# Designing a nanobody against arsenate reductase

The target was arsenate reductase from an unclassified Bacteroidota.

Target sequence: MIKMYIKPTCSTCRTAMQMAKECETEIEMIEYLIDTPSEKELLELTQQLGVKPFDLVRTKESLYKEKYEGKKISDKQWLKILHKNPILIERPIITDGTHAIIGRPPTLIADFLNKKQKTKKKSK

Starting nanobody, numbered sequentially along the chain: EVQLVESGGGQVETGGSLRLSCQASGSISSIYAIAWFRQRPGKEREFVATISWYGGITTYGSSVKGRFTISRDNAKSTVYLQMNSLKPEDTAVYYCYAQLRSDDSWGQGTQVTVSS

In silico complex, binder last:
């Protein structure tokens, strides 16, 4: 089961969502601002992405700049902050439960959704 | 902002090897992952390999898996693509790509030509 964490108003997310509609694999769409991942789920996502919790933080958000920029914050504390302030979470995130990607650029999304060597499915 | 400079491209015979380098400079701390993409003549840009900046998790496109190896040297802020058992189909412009927090960065590309 592939999951895609999205904010529908984000152009990058809309691109990822369109590509998911073209995929035959069932993909669960999660609006993380509404259905916010738990701290445990966020930790799992960081492990699947191969990043630290801070790497999931959108540092251009005014909330980050006003409250957190320049402070020493632990990985565990970042997970709590991200859970409480989901606007800070990087998007889109696409996961198969073992590996994840941040969905940029579109060619990375295409590769992730089609992990097998692309065999010709239809005419070009 | 992050700048990427590719090097190591060139011409090589079928079955040969090349090692591409991508040196990153600038706001290195903002990098999530470094990837290689390639654009073959008349084709769309396609994914080759990626390595996460933290954790070193690697993923490969199916056409290069087993032949290409992505690695990094964080002390030099450099990511490498070791390309072995090269085929004419690998002829392309290879681009380094940095996935950043709300942005991305592309290198200018380096030509790899594999002759018969």
């Amino acid at each position: 089961m592939i999951k895609m964490y999205i904010k529908p108003t984000c152009s990058t997310c809309r691109t990822a969502m369109q590509m998911a509609k073209e995929c035959e694999t069932e993909i669960e769409m999660i609006e993380y601002l509404i259905d916010t991942p738990s701290e445990k789920e966020l930790l799992e996502l960081t492990q699947q992405l191969g990043v630290k919790p801070f790497d999931l933080v959108r540092t251009k958000e005014s909330l980050y700049k006003e409250k957190y920029e320049g402070k020493k914050i632990s990985d565990k504390q970042w997970l709590k902050i991200l859970h409480k302030n989901p606007i800070l979470i990087e998007r889109p995130i696409i996961t198969d439960g073992t590996h994840a990607i941040i969905g940029r650029p579109p060619t990375l999304i295409a590769d992730f959704l089609n992990k097998k060597q692309k065999t010709k499915k239809k005419s070009k | 902002e992050v700048q990427l400079v590719e090097s190591g491209g060139g011409q090589v015979e079928t079955g040969g090897s090349l090692r591409l380098s991508c040196q990153a400079s600038g706001s290195i701390s903002s990098i999530y992952a470094i990837a290689w993409f390639r654009q073959r003549p008349g084709k769309e840009r396609e994914f080759v390999a990626t390595i996460s900046w933290y954790g070193g998790i690697t993923t490969y496109g199916s056409s290069v898996k087993g032949r290409f190896t992505i690695s990094r040297d964080n002390a030099k802020s450099t990511v490498y693509l070791q390309m072995n058992s090269l085929k004419p189909e690998d002829t392309a412009v290879y681009y380094c790509y940095a996935q950043l927090r709300s942005d991305d960065s592309w290198g200018q590309g380096t030509q790899v030509t594999v002759s018969s």

All structures and binding effects here are computational predictions, with no experimental measurements behind them.

## Contacts across the CDR loops

The first design carried I57→L, and predicted binding stayed about level. In the binder's CDR2, I57 had rested against G50, in a loop of the target. The variant could not be placed on the target reliably, so the leucine's contacts were unknown, though a similar size and greasiness may have made it a fair substitute. The starting nanobody remained the current lead.

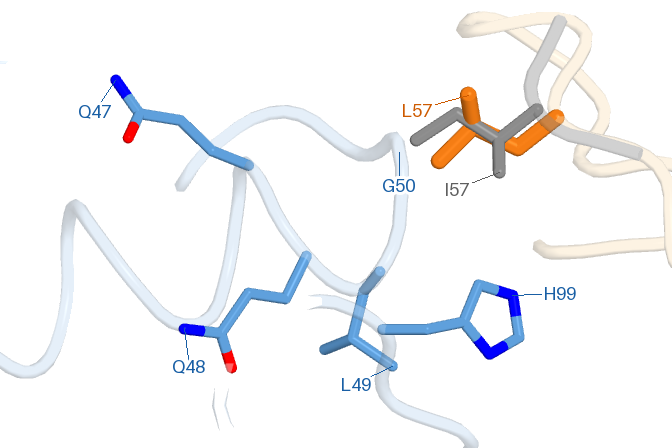
I57→L near target Q48, L49 and G50, with the old side chain in gray, the new one in orange and target residues in blue. Throughout, dashed lines are the polar contacts of just the one model drawn; the description keeps to bonds found in a majority of the models.

With R101→S, the modelled complex seemed more loosely bound. This CDR3 arginine had formed a salt bridge with target D55, hydrogen-bonded to the backbone of target F54 and V57, and lain against target F54 and T59. The variant's position was uncertain, but a short, neutral serine could hardly have supplied the same reach or charge. The mutation was dropped.

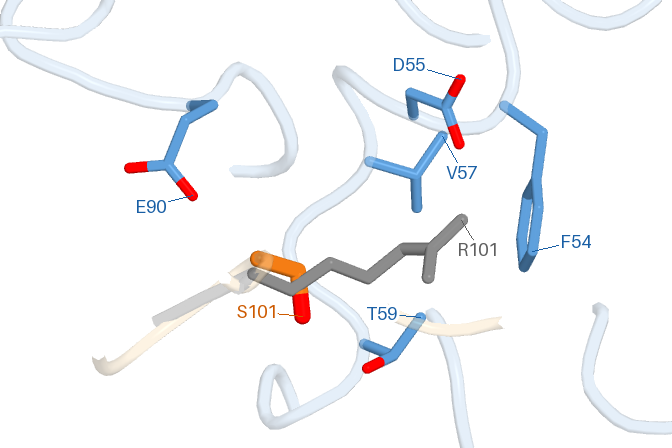
R101→S, overlaid on the lead's pose, with target F54, D55, V57 and T59.

Once S52→T + Q99→F was in place, the binder was predicted to hold the target more loosely. In CDR2, S52 had touched target G50 and hydrogen-bonded to its backbone. In CDR3, Q99 had packed against target I102 and bonded to the backbone of target I102 and R104. Phenylalanine cannot make those side-chain bonds, and threonine adds a methyl that might have crowded the loop. With no dependable structure and both mutations made together, neither could be singled out, and neither was kept.

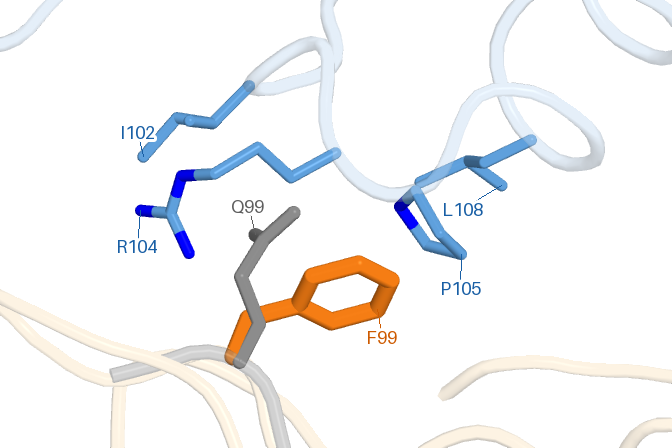
Q99→F, overlaid on the lead's pose, with target I102, R104, P105 and L108.

For Y32→D, the model expected binding to fall. The CDR1 tyrosine had covered target D55, E90 and I102, hydrogen-bonding to E90 and the D55 backbone. No trustworthy pose emerged, but aspartate would have removed the nonpolar surface facing I102 and set a negative charge near the target's acidic side chains. The lead kept its tyrosine.

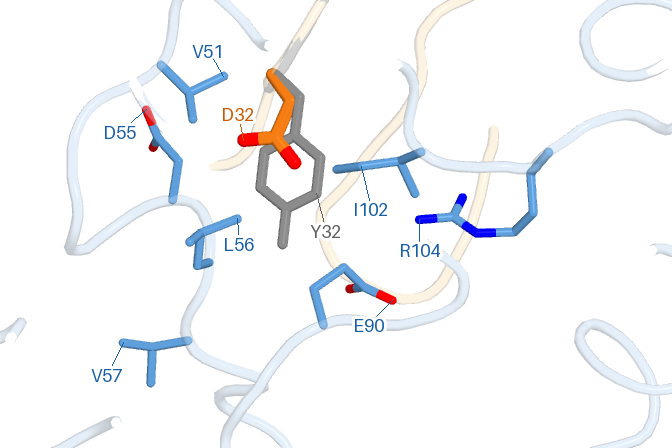
Y32→D, overlaid on the lead's pose, with target D55, E90 and I102.

Against the current lead, S102→R lowered predicted affinity. This CDR3 serine had sat against target K60. The arginine's placement was unresolved, though a long, positive side chain beside a lysine could have brought both crowding and repulsion. It was not carried forward.

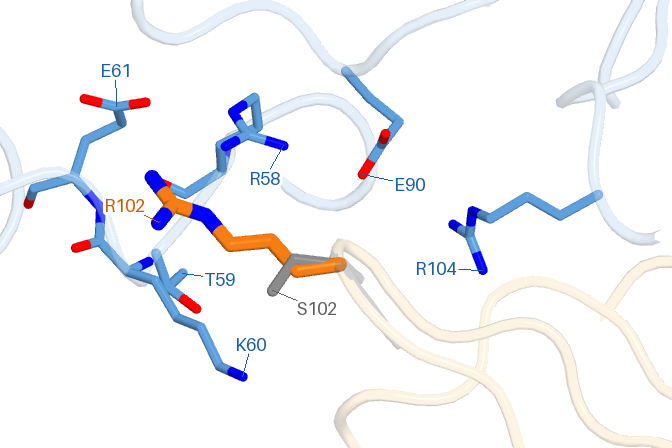
S102→R, overlaid on the lead's pose, with target R58, T59, K60 and E61.

Next came Y97→T + S102→E, and predicted binding went down. The binder's Y97 had hydrogen-bonded to the backbone of target R104 and leaned on target P105, contacts that threonine was probably too short to keep. Glutamate at binder position 102 might have complemented target K60, but without a reliable pose or a design carrying it alone, its own effect stayed unknown. Both mutations were set aside.

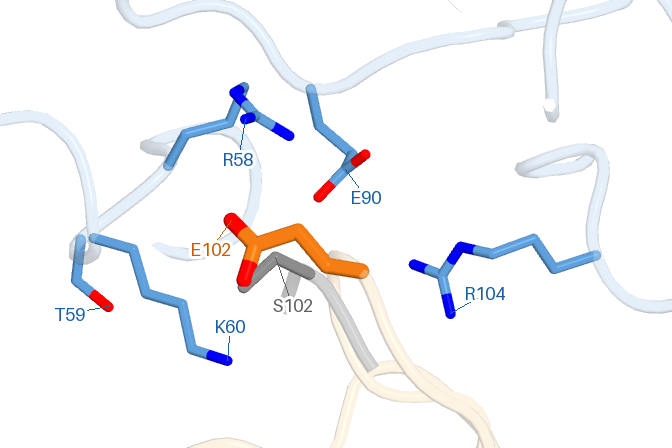
S102→E, overlaid on the lead's pose, with target R58, K60 and R104.

## CDR2 and the target's G50 loop

With I57→A, the complex seemed less tightly bound in the prediction. The model did not settle on where this variant sat, but alanine offers little of the surface that isoleucine had laid against target G50. Since leucine had been tolerated, the position appeared to need nonpolar bulk more than an exact shape. The binder kept I57.

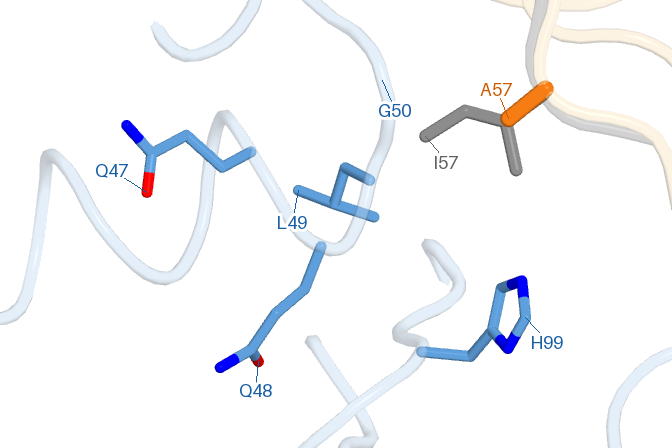
I57→A, overlaid on the lead's pose, with target Q48, L49 and G50.

Once S52→E + T59→A was introduced, the binder was expected to grip the target more weakly. The binder's T59, in CDR2, had only grazed target K115, whereas S52 had bonded directly to the target's G50 backbone. A long, charged glutamate looked an awkward replacement at such close range. The variant's contacts were unclear, however, and the mutations' effects could not be separated. The lead was unchanged.

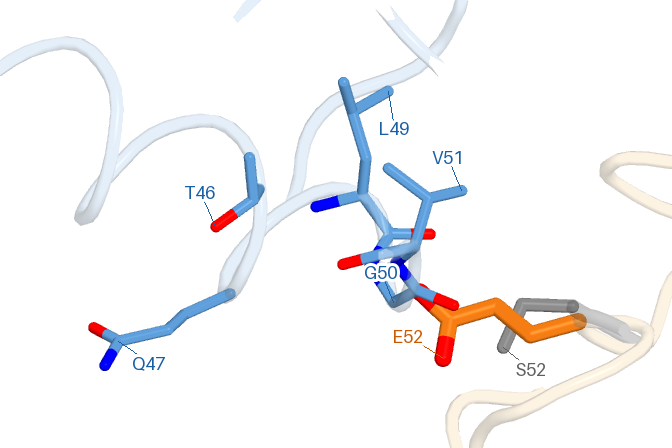
S52→E, overlaid on the lead's pose, with target Q47, L49, G50 and V51.

For S52→Q alone, the model expected weaker binding. Glutamine can hydrogen-bond, but its polar group sits much farther from the main chain than serine's hydroxyl. It may have overshot the backbone of target G50, although the pose was too uncertain to confirm that. It was discarded.

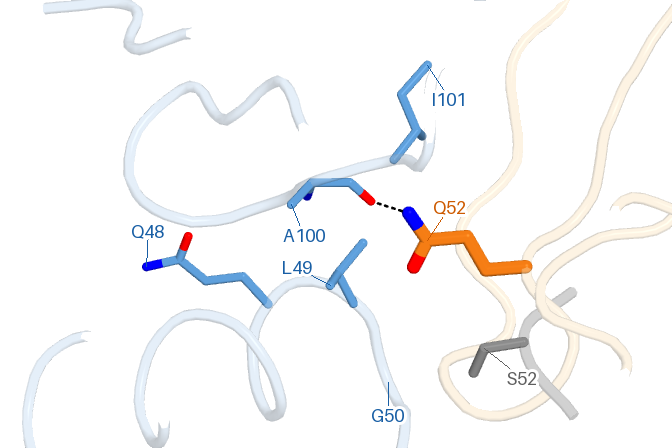
S52→Q with target Q48, L49 and G50.

Relative to the current lead, S52→N reduced predicted affinity, again without a dependable structure. Asparagine is shorter than glutamine but still larger than serine. Every replacement at binder position 52 had added bulk, which suggested that the spot against target G50 suited a very small hydrogen-bonding group. Serine stayed.

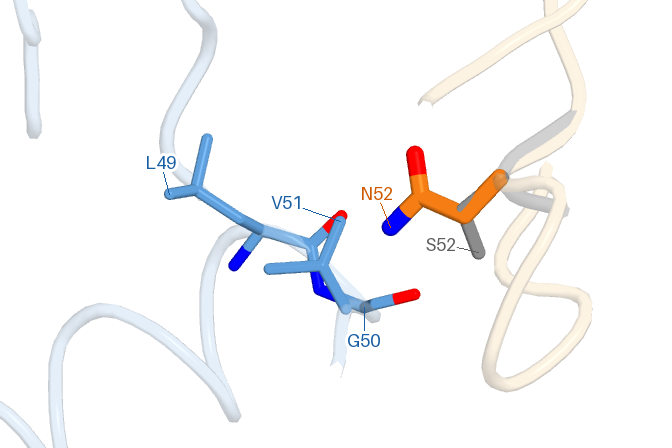
S52→N, overlaid on the lead's pose, with target L49, G50 and V51.

## CDR3 and the charged residues it faces

The next design carried R101→N, and predicted binding dropped. Its contacts could not be established. Like serine, asparagine is polar but lacks the length and positive charge with which the binder's arginine had engaged target D55 and the nearby backbone. The lead retained R101.

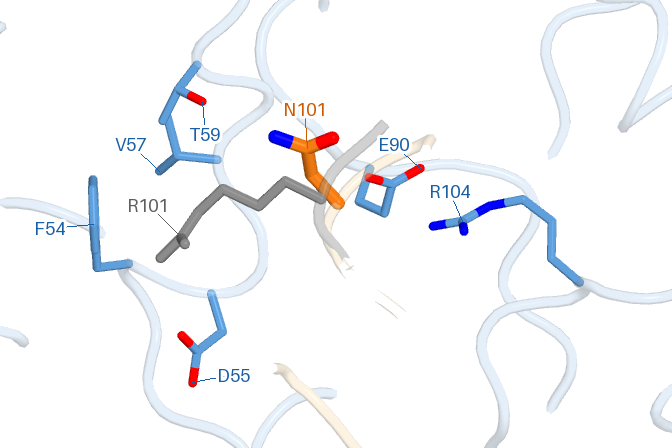
R101→N, overlaid on the lead's pose, with target F54, D55, V57 and T59.

With Y54→N + R101→K, the predicted complex seemed looser. In CDR2, Y54 had packed against target K52, and asparagine gave up that broad ring. Lysine preserved the charge at binder position 101 but not arginine's flat, hydrogen-bonding head. Either change could have mattered, and no reliable pose helped decide between them. The pair was dropped.

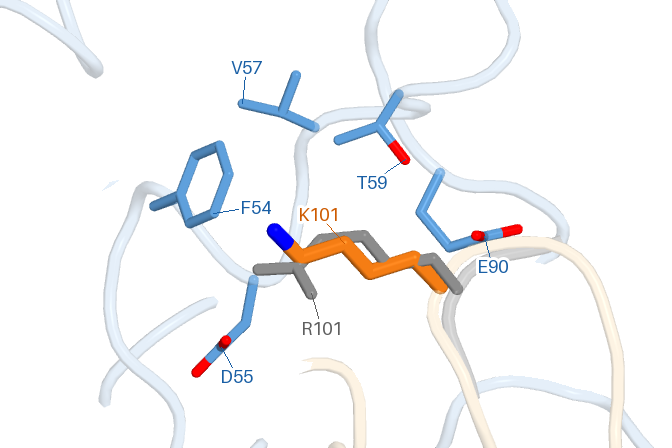
R101→K, overlaid on the lead's pose, with target F54, D55, V57 and T59.

Once L100→A was made, the binder was predicted to hold the target more tightly. This CDR3 position had hydrogen-bonded to target R104 through its backbone, and alanine kept that bond. The differences lay nearby: binder D103 gained a salt bridge with target K60, and binder D104 packed against target R104 and formed a salt bridge with it. Meanwhile, binder R101 lost its bond to the target's V57 backbone, and the backbone of binder D103 let go of target R104.

Removing a side chain that was not itself gripping the target may have let the loop settle with its acids facing those positive residues. This design became the current lead.

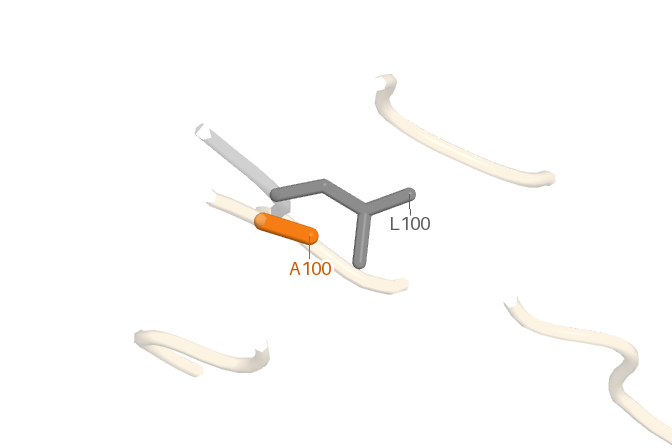
L100→A, with no target residue close enough to be drawn.

## CDR1 and its neighbouring loops

For S29→A, the model expected binding to hold about steady. The CDR1 serine had only brushed target D55, and alanine did the same, so the hydroxyl seemed to contribute little. The lead stayed as it was, with L100→A as its only mutation.

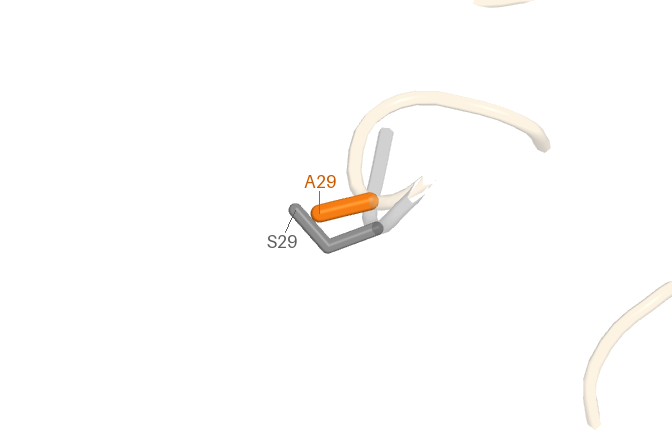
S29→A, with no target residue near enough to appear.

Compared with the current lead, A33→M + S102→G raised predicted affinity. In CDR1, A33 had made no consistent contact, while methionine just reached target L108. In CDR3, the backbone of S102 had been hydrogen-bonding to target K60 in this lead, and glycine left only a faint touch there. Those contacts did not explain the gain. Extra nonpolar surface or a more flexible loop might have helped, but neither mutation was tested alone. Both were carried into the new lead.

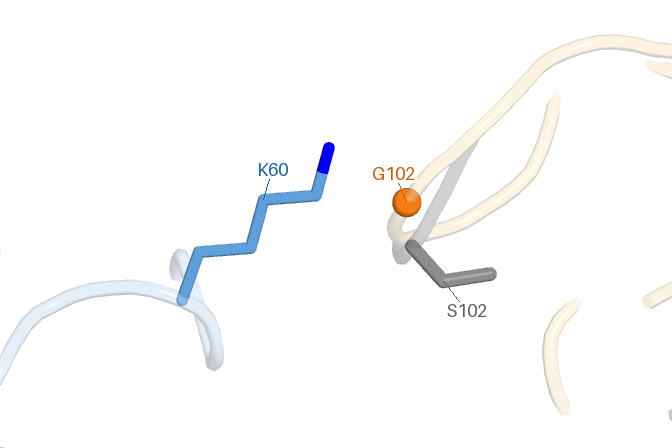
S102→G beside target K60.

Then came G55→D, and predicted binding fell sharply. The binder's G55, in CDR2, had formed a backbone-to-backbone hydrogen bond with target G50. Aspartate still touched G50 but lost that bond, and binder S52 no longer packed against G50 either. Glycine permits close approaches and backbone angles that other residues resist, so adding a charged side chain probably disturbed the fit between the loops. The lead kept G55.

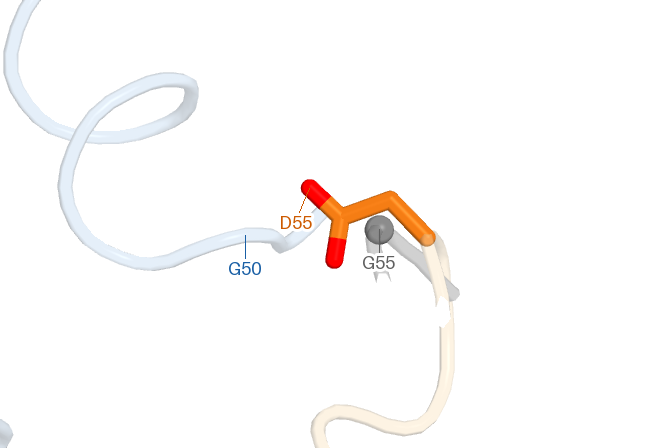
The binder's G55→D beside target G50.

With Y32→I, the modelled complex seemed more tightly bound. Isoleucine kept the packing against target D55 and I102 while giving up tyrosine's hydrogen bonds to target E90 and the D55 backbone. Elsewhere, binder Y97 gained packing against target R104, and binder R101 against target D55. Read alongside the earlier aspartate, this suggested that nonpolar contact mattered more here than hydrogen bonding, and that a compact side chain let CDR3 nestle closer. This design became the current lead.

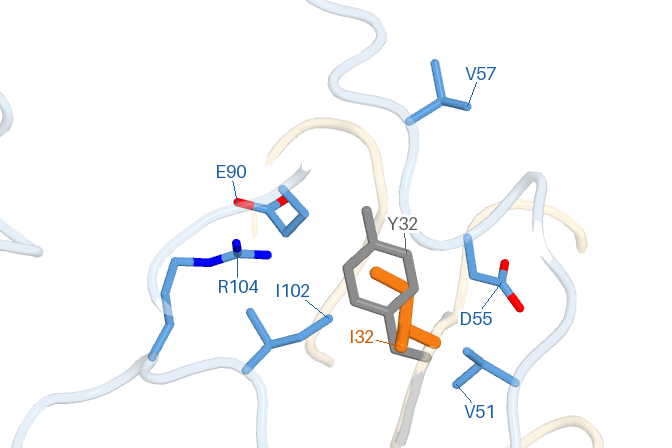
Y32→I with target D55, E90, I102 and R104.

## The whole interface

The best design combined Y32→I + A33→M + L100→A + S102→G. It was predicted to bind far better than the starting nanobody, and its interface was modelled with confidence.

Final sequence: EVQLVESGGGQVETGGSLRLSCQASGSISSIIMIAWFRQRPGKEREFVATISWYGGITTYGSSVKGRFTISRDNAKSTVYLQMNSLKPEDTAVYYCYAQARGDDSWGQGTQVTVSS

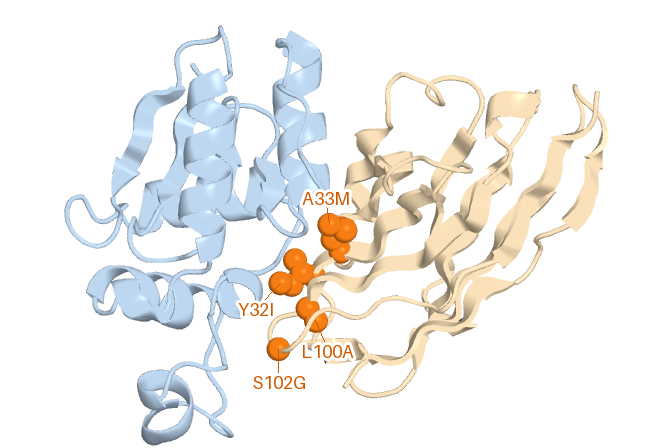
The final complex, with the target in pale blue, the binder in pale orange and the mutated side chains as orange spheres.

## What this target wants from a binder

At the target's G50 loop, the predictions favored a close-fitting CDR2: a small serine at 52, glycine at 55 and a sizeable aliphatic residue at 57. Binder Y54 lay alongside, against target V51 and K52.

In CDR3, they favored complementary charges, with binder R101 facing target D55, and binder D103 and D104 facing target K60 and R104. Alanine at binder position 100 appeared to help those aspartates engage. Binder Y97 and Q99 bonded to the target's backbone at R104, with Q99 also reaching I102, though each was only ever replaced alongside another mutation.

In CDR1, the predictions favored a compact hydrophobic residue at 32, against target D55 and I102. Binder M33 and G102 were supported only as a pair. The untested framework residues F37 and W106 covered target P105, while binder F47 met target L108 and D111.

The binder changes that the predictions disfavored were aspartate at 55 above all, along with added bulk at 52, alanine at 57, an acid at 32, arginine at 102 and a short, neutral residue in place of R101.